Designing a nanobody against a RidA family protein

Target, a RidA family protein from Pseudomonadota: MIIRTNPDVGYLGADIFDAFAFRQSVKAGDTYYYAGVAPLKGTLDSLELVGKDDMTAQFNYILDVIDACLKADGLDRSKLATWTFYTTDIKAFMEVMPGILGPWVGEHRPSSTTVEVRAFVHPDQLLEITATAVAA

Starting nanobody, numbered sequentially along its chain: EVQLVESGGGLVQAGGSLGLSCSASGLPIKYASMGWYRQAPGKQREFVARITTKGETNYADTVKGRFTISRDNAKNTVYLQMNSLKPEDTAVYYCSSLFLGFLEYWGQGTLVTVSS

Predicted starting complex, target first:
């Protein structure tokens, strides 16, 4: 059975999920698939970008949202199996990533992919992260 | 392609009423904040009215109580009812759409002239 939810974690409003036909958390068996988290917050009428021109601020916000979504599903960071980092500025991201990511994940290291992309939905967005967790 | 097309402009006597409409294509307006702006000759474009996706409205102080914005999502149309018109309401009225806070679309405008 597949369970689809939008955890109430101060990220996106329900109208965003409905307008773009997605859910933030999709559970299939023991596996949780999280939609890409962007450095955005609000509703269709109030959407704003967090951390303009600030890779560190965007990164920390996205990590906070992922952490909150995990907790809402009864999980924690140790359950992350894999994640993919998408950025428009690979050099800037790789410069800040080790100092932030290491302390955040601790000893429970997910598999990962990091790639540079041309653009995101918001013109000031520098980073987006997708993640998959396993409860077992 | 998103297009906004205004209609209903014209000449009206002071104290009269006029209804504007804006037909949208290429974007379901149910997902966008819609608004009206106006520009008098030699003046900057100014805010008139806005209506959110949830139907919440805001008005410029100069038109509050006289103008009413509304939306019909099924017809993909937004309206501006203008009552108690004054000569200073003379302007080109522009329909606007704001999708996701940064995707802006504008109509070509419709002229409203209020004679004294």
């Amino acid at each position: 059975m597949i369970i689809r939810t939008n955890p109430d974690v101060g990220y996106l409003g329900a109208d965003i999920f409905d307008a773009f036909a997605f859910r933030q958390s999709v559970k299939a068996g023991d596996t949780y698939y999280y939609a890409g988290v962007a450095p955005l917050k609000g509703t269709l009428d109030s959407l704003e970008l967090v951390g303009k021109d600030d890779m560190t601020a965007q990164f920390n916000y996205i990590l906070d949202v992922i952490d909150a979504c995990l907790k809402a599903d009864g999980l924690d960071r140790s359950k992350l199996a894999t994640w993919t980092f998408y950025t428009t500025d690979i050099k800037a991201f790789m410069e800040v990533m080790p100092g932030i990511l290491g302390p955040w994940v601790g000893e429970h290291r997910p598999s990962s992919t990091t790639v540079e992309v041309r653009a995101f939905v918001h013109p000031d967005q520098l980073l987006e992260i997708t993640a998959t967790a396993v409860a077992a | 392609e998103v297009q906004l097309v205004e209609s209903g402009g014209g000449l009206v006597q002071a104290g009269g009423s006029l209804g504007l409409s804006c037909s949208a294509s290429g974007l379901p307006i149910k997902y966008a904040s819609m608004g009206w702006y106006r520009q008098a000759p030699g003046k900057q474009r100014e805010f008139v009215a806005r209506i959110t996706t949830k139907g919440e409205t805001n008005y410029a102080d100069t038109v509050k109580g006289r103008f009413t914005i509304s939306r019909d999502n099924a017809k993909n149309t937004v309206y501006l009812q203008m009552n108690s018109l004054k000569p200073e309401d003379t302007a080109v009225y522009y329909c606007s759409s704001l999708f996701l806070g940064f995707l802006e679309y504008w109509g070509q405008g419709t002229l409203v002239t209020v004679s004294s």

All structures and binding effects described here are computed predictions, not measurements.

Step 1. What does Y31V/F102W, in the binder's CDR1 and CDR3, do to the starting design? Prediction: The pair is expected to enhance affinity and is carried forward. The smaller V31 still rests against target L44 but gives up the tyrosine's contact with A19. W102 keeps the phenylalanine's packing on target V121, H122 and P123, reaches L47, and hydrogen-bonds to the V121 backbone. Tryptophan's broader ring and NH donor plausibly suit these loops, although the two replacements are not tested separately.

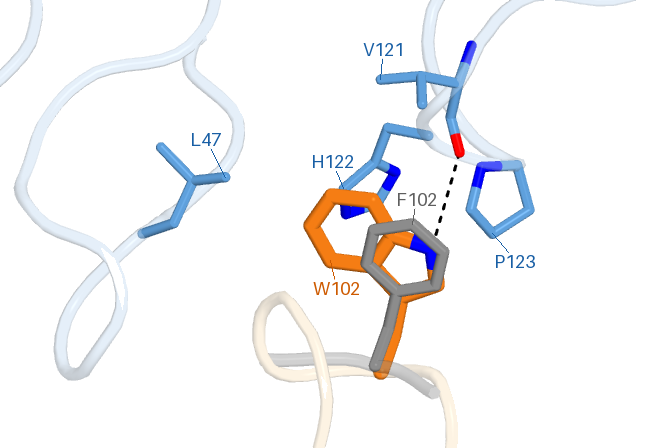
F102W near target L47, V121, H122 and P123, with the old side chain gray, the new one orange and target residues blue. Each close-up shows one of several predicted models, with close polar atoms joined by dashes; the text counts only contacts that most of the models share.

Step 2. How does the best design so far respond to S33Y/W102L, again in CDR1 and CDR3? Prediction: It becomes a far poorer predicted binder, so neither replacement is kept. Beforehand, S33 only grazes target D45, while W102 lies against target L47 and V121 to P123. The variant cannot be placed on the target with confidence, so its contacts offer no explanation. Losing the indole ring and crowding position 33 are both possible causes.

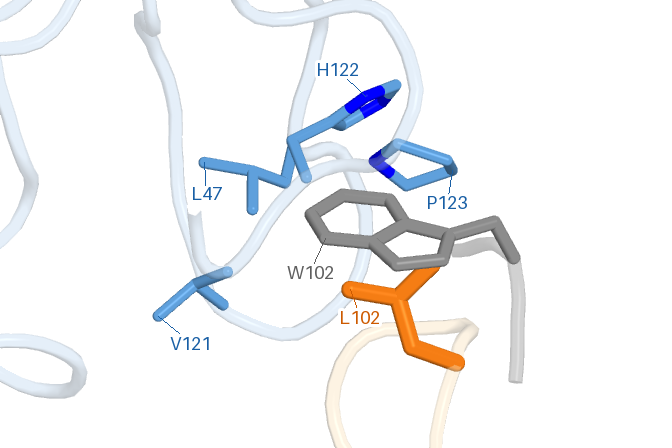
W102L with target L47, V121, H122 and P123.

Step 3. What follows from S33R/G101N, which enlarges a residue in each of the same loops? Prediction: The modelled interface improves, and both replacements stay. Where serine hardly reaches target D45, R33 hydrogen-bonds to its backbone. N101 bonds to the backbone of target L47, whereas glycine has no lasting contact. Polar side chains long enough to reach this loop's main chain seem useful, though either could account for the gain.

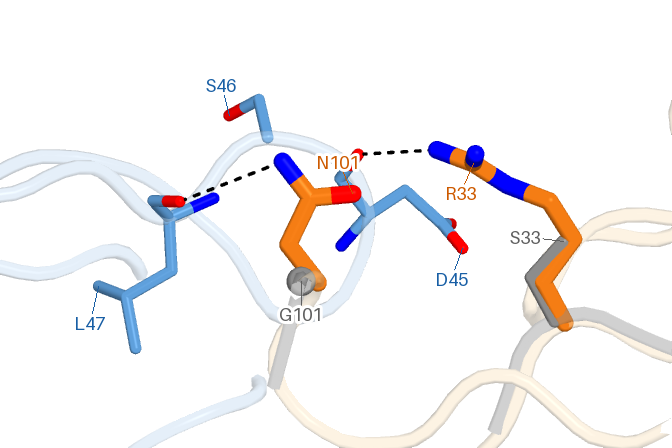
S33R/G101N beside target D45, S46 and L47.

Step 4. Does L103W in CDR3 make a difference? Prediction: This replacement is computed to be favorable and joins the best design so far. L103 makes no consistent contact with the target, but W103 packs against target V121, which binder W102 also touches. As the only change, it earns the credit, probably because its larger ring covers nonpolar surface beyond the leucine's reach.

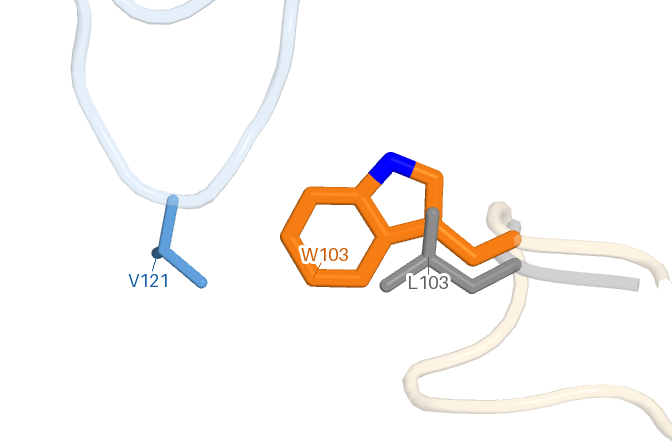
L103W next to target V121.

Step 5. What happens with K54Y/F99V, in CDR2 and CDR3? Prediction: The variant is expected to be a much weaker binder and is set aside. Y54 touches and hydrogen-bonds to target D15, but a neutral side chain cannot reproduce the lysine's salt bridge. V99 loses the contact that phenylalanine makes with target F20. A charge pair and an aromatic contact thus vanish together from helical parts of the target, and either may matter.

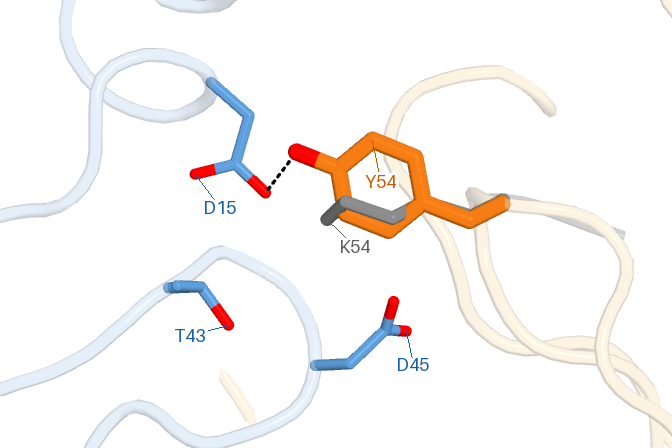
K54Y with target D15, T43 and D45.

Step 6. How does T53L/L100F, also in CDR2 and CDR3, fare? Prediction: The modelled interface deteriorates sharply, and the pair is dropped. L53 still lies against target L44 and D45, but the threonine's hydrogen bonds to D45 disappear, as does the salt bridge from binder K54 to target D15. F100 adds target L44 and V121 to the leucine's contacts with F20 and L47. The wider nonpolar contact apparently fails to offset the polar losses, or the ring itself fits poorly.

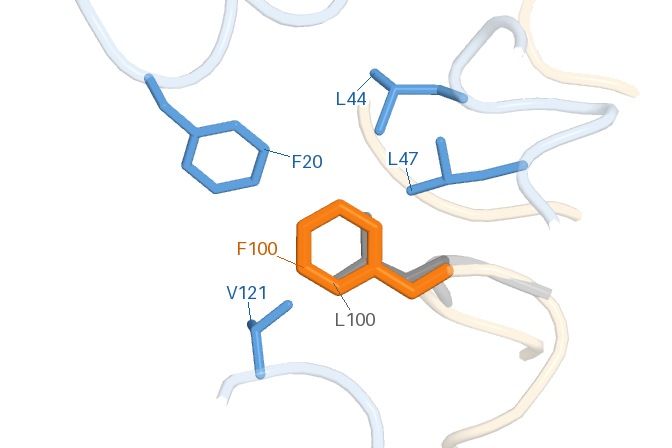
L100F among target F20, L44, L47 and V121.

Step 7. What is the effect of V31S alone in CDR1? Prediction: It is expected to reduce affinity, so V31 remains. Valine sits against target L44, while serine only brushes L44 and A19. A small hydroxyl-bearing side chain offers little surface to a leucine, which suggests that this position benefits from some nonpolar bulk.

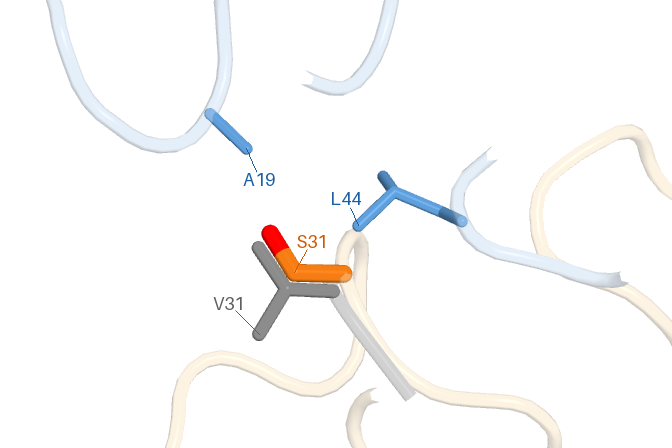
V31S near target A19 and L44.

Step 8. What about V31I/L100A, which lengthens a CDR1 side chain and shortens one in CDR3? Prediction: The result is a far poorer predicted binder and is not kept. I31 preserves the valine's contact with target L44 and adds A19. A100 merely skims target L44 and L47, where leucine packs against F20 and L47. Emptying this hydrophobic patch is the likelier cause, although I31 is not assessed alone.

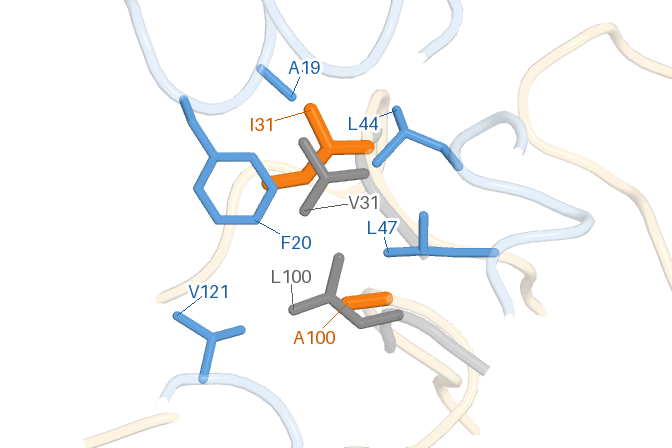
V31I/L100A with target A19, F20, L44, L47 and V121.

Step 9. Does T52K, which puts a positive charge into CDR2, alter the picture? Prediction: Modelled affinity is about the same, and the best design so far keeps T52. Lysine leans on target D45 just as threonine does, without forming a salt bridge. Placing opposite charges near each other does not ensure that they pair.

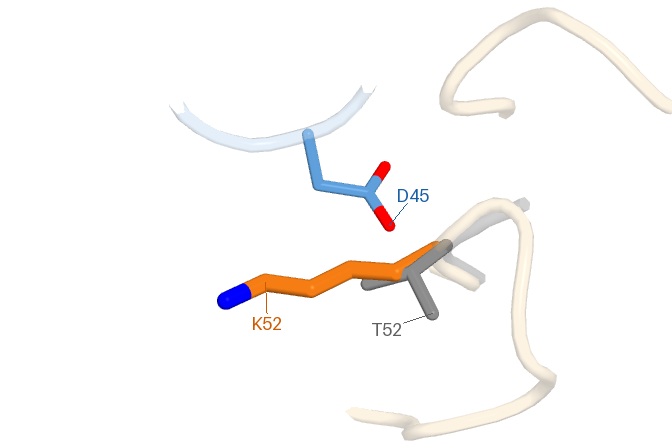
T52K beside target D45.

Step 10. What comes of F99M/W102S, both in CDR3? Prediction: The combination is computed to be strongly unfavorable and is discarded. M99 retains only a faint trace of the phenylalanine's contact with target F20. In the best design so far, W102 spans target L40, L47 and V121 to P123, whereas S102 just touches P123 and hydrogen-bonds to H122. The bond to the target V121 backbone passes from binder position 102 to W103. These polar contacts seem a poor exchange for the lost aromatic surface.

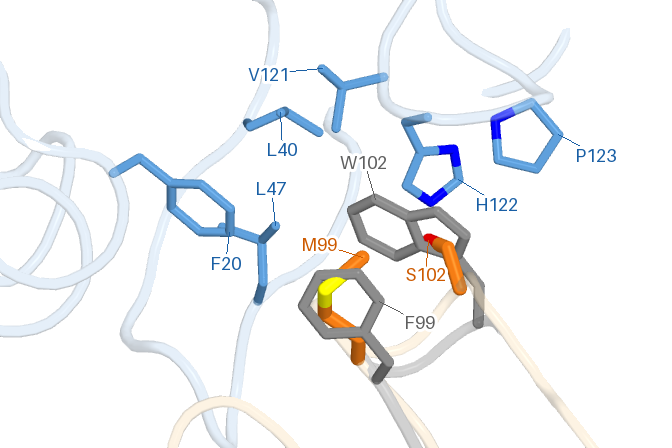
F99M/W102S with target F20, L40, L47 and V121 to P123.

Step 11. How does T52I/N101L, making CDR2 and CDR3 more hydrophobic, turn out? Prediction: A much weaker binder is expected, so both replacements are left behind. I52 touches target D45 as threonine does, and L101 trades the hydrogen bond to the target L47 backbone for packing on S46. Nearby, binder R33 gains a salt bridge with target D45, while binder K54 loses its bridge to D15 and bonds to D45 through its own backbone. The lost polar contacts may outweigh the new ones, but so much shifts that the cause is uncertain.

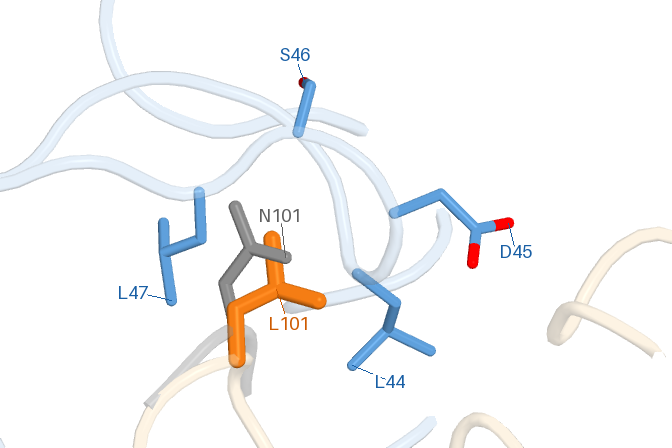
N101L along target L44, D45, S46 and L47.

Step 12. What does T52S/F99Y, in CDR2 and CDR3, bring? Prediction: Computed binding is essentially unchanged, and the best design so far stands. S52 loosens the threonine's contact with target D45, while Y99 meets target F20 as phenylalanine does. Unless opposing effects cancel, position 52 contributes little and position 99 accepts a hydroxyl on its aromatic ring.

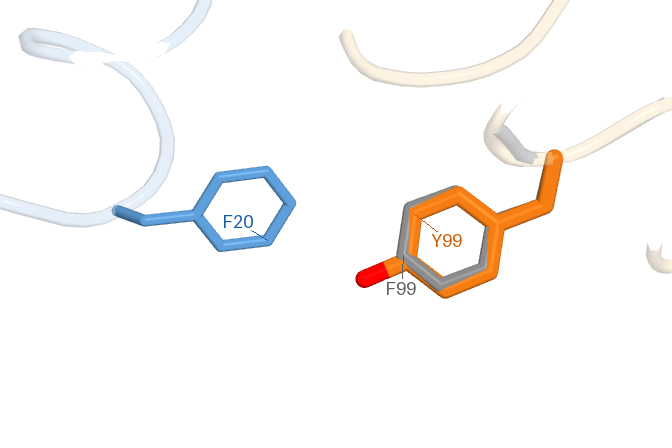
F99Y next to target F20.

Step 13. What if W102V is made by itself in CDR3? Prediction: The replacement is expected to reduce affinity, and W102 stays. Valine holds on to target H122 and P123 but loses L40, L47 and V121, including the hydrogen bond to the V121 backbone. This step isolates the tryptophan's value, which probably comes from bridging separate target loops while also donating a hydrogen bond.

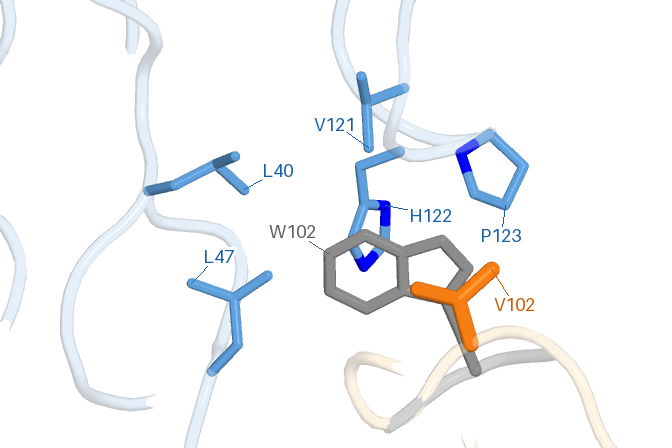
W102V with target L40, L47, V121, H122 and P123.

Step 14. Where does T53Q/L100I, in CDR2 and CDR3, lead? Prediction: The modelled interface deteriorates greatly, so the pair goes no further. Q53 keeps the packing on target L44 and D45, but bonds to the L44 backbone in place of the threonine's bonds to D45. Binder K54 again loses its salt bridge with target D15. I100 maintains the leucine's contact with target F20 but not L47, so side-chain shape may count here even at equal size. Either position could be responsible.

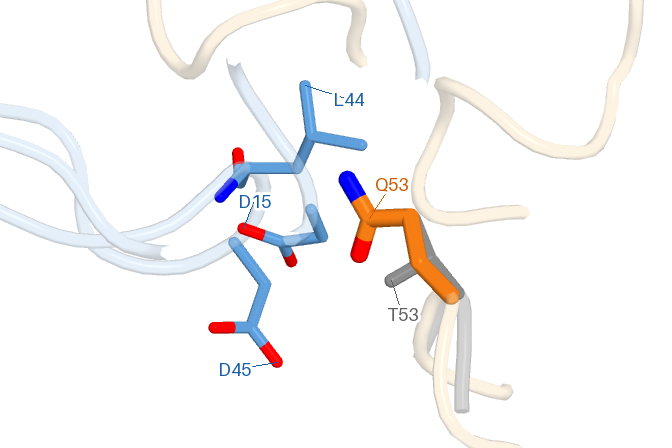
T53Q near target D15, L44 and D45.

Step 15. How does K54L/N101Y, in the same two loops, compare? Prediction: It gives a far poorer predicted binder and is not adopted. The replacements remove the lysine that pairs with target D15 and the asparagine that bonds to the target L47 backbone. Those losses are plausible causes, but no reliable bound arrangement emerges to show what the new side chains do.

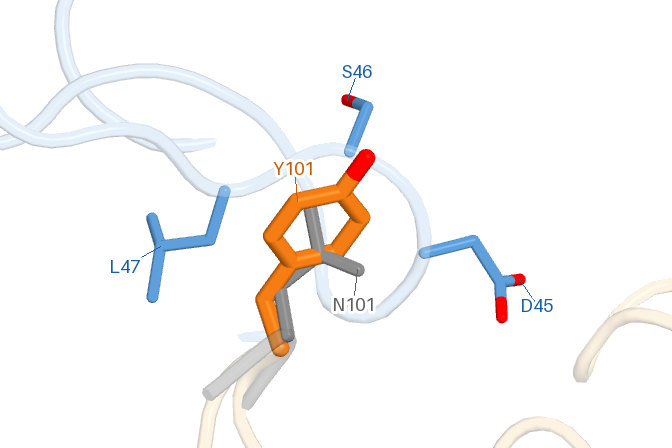
N101Y with target D45, S46 and L47.

Step 16. What results from K54S/W102F, which shortens a CDR2 side chain and restores a starting residue in CDR3? Prediction: The pair is computed to be unfavorable, leaving the best design so far unchanged. S54 lacks the salt bridge to target D15 and only grazes D45. F102 still covers target V121 to P123, but lacks the tryptophan's hydrogen bond and its reach to L40 and L47. Binder N101 gains packing on target S46 and L47, apparently too little to compensate.

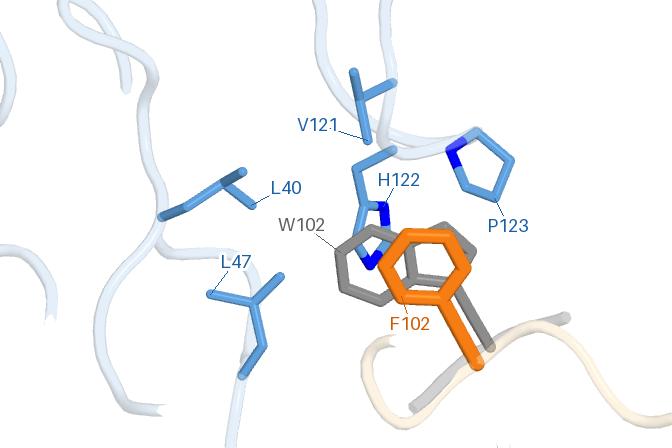
W102F among target L40, L47, V121, H122 and P123.

Step 17. What does T53I in CDR2 do on its own? Prediction: The variant is expected to be a weaker binder, so T53 is retained. Isoleucine preserves the packing on target L44 and D45 and the bond from its own backbone to D45, but has no hydroxyl for the side-chain bond. Binder K54 gains a bond from its backbone to D45 and loses its salt bridge with target D15. That bridge disappears in every variant that replaces T53, suggesting that threonine also helps position its neighbor.

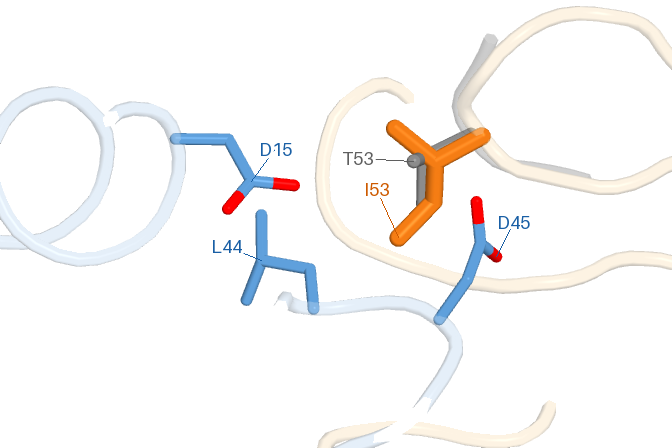
T53I beside target D15, L44 and D45.

The best design overall carries Y31V/S33R/G101N/F102W/L103W. It is a far better predicted binder than the start, and its interface is modelled with confidence.

Final sequence: EVQLVESGGGLVQAGGSLGLSCSASGLPIKVARMGWYRQAPGKQREFVARITTKGETNYADTVKGRFTISRDNAKNTVYLQMNSLKPEDTAVYYCSSLFLNWWEYWGQGTLVTVSS

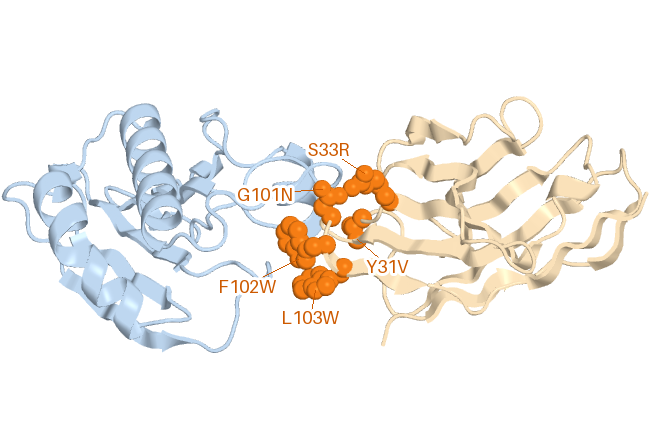
The whole final complex, with the target pale blue, the binder pale orange and side chains that differ from the start as orange spheres.

For this target, the predictions favor large nonpolar side chains in the binder's CDR3. Tryptophan at 102 spans target L40, L47 and V121 to P123, and tryptophan at 103 adds packing on V121. Single replacements support both, as they do valine over serine at 31, against target L44. Paired replacements suggest an aromatic ring at 99 for target F20, and leucine at 100 for F20 and L47.

Alongside this packing, the predictions favor specific polar partners, most clearly threonine at 53 for target D45. With evidence only from pairs, they also favor lysine at 54 for target D15, and arginine at 33 and asparagine at 101 for the backbone of target D45 and L47. Binder position 52 appears tolerant of lysine or serine. The changes to avoid are shrinking the nonpolar side chains at 31, 99, 100 and 102, and exchanging the polar groups at 53, 54 and 101 for hydrophobic bulk.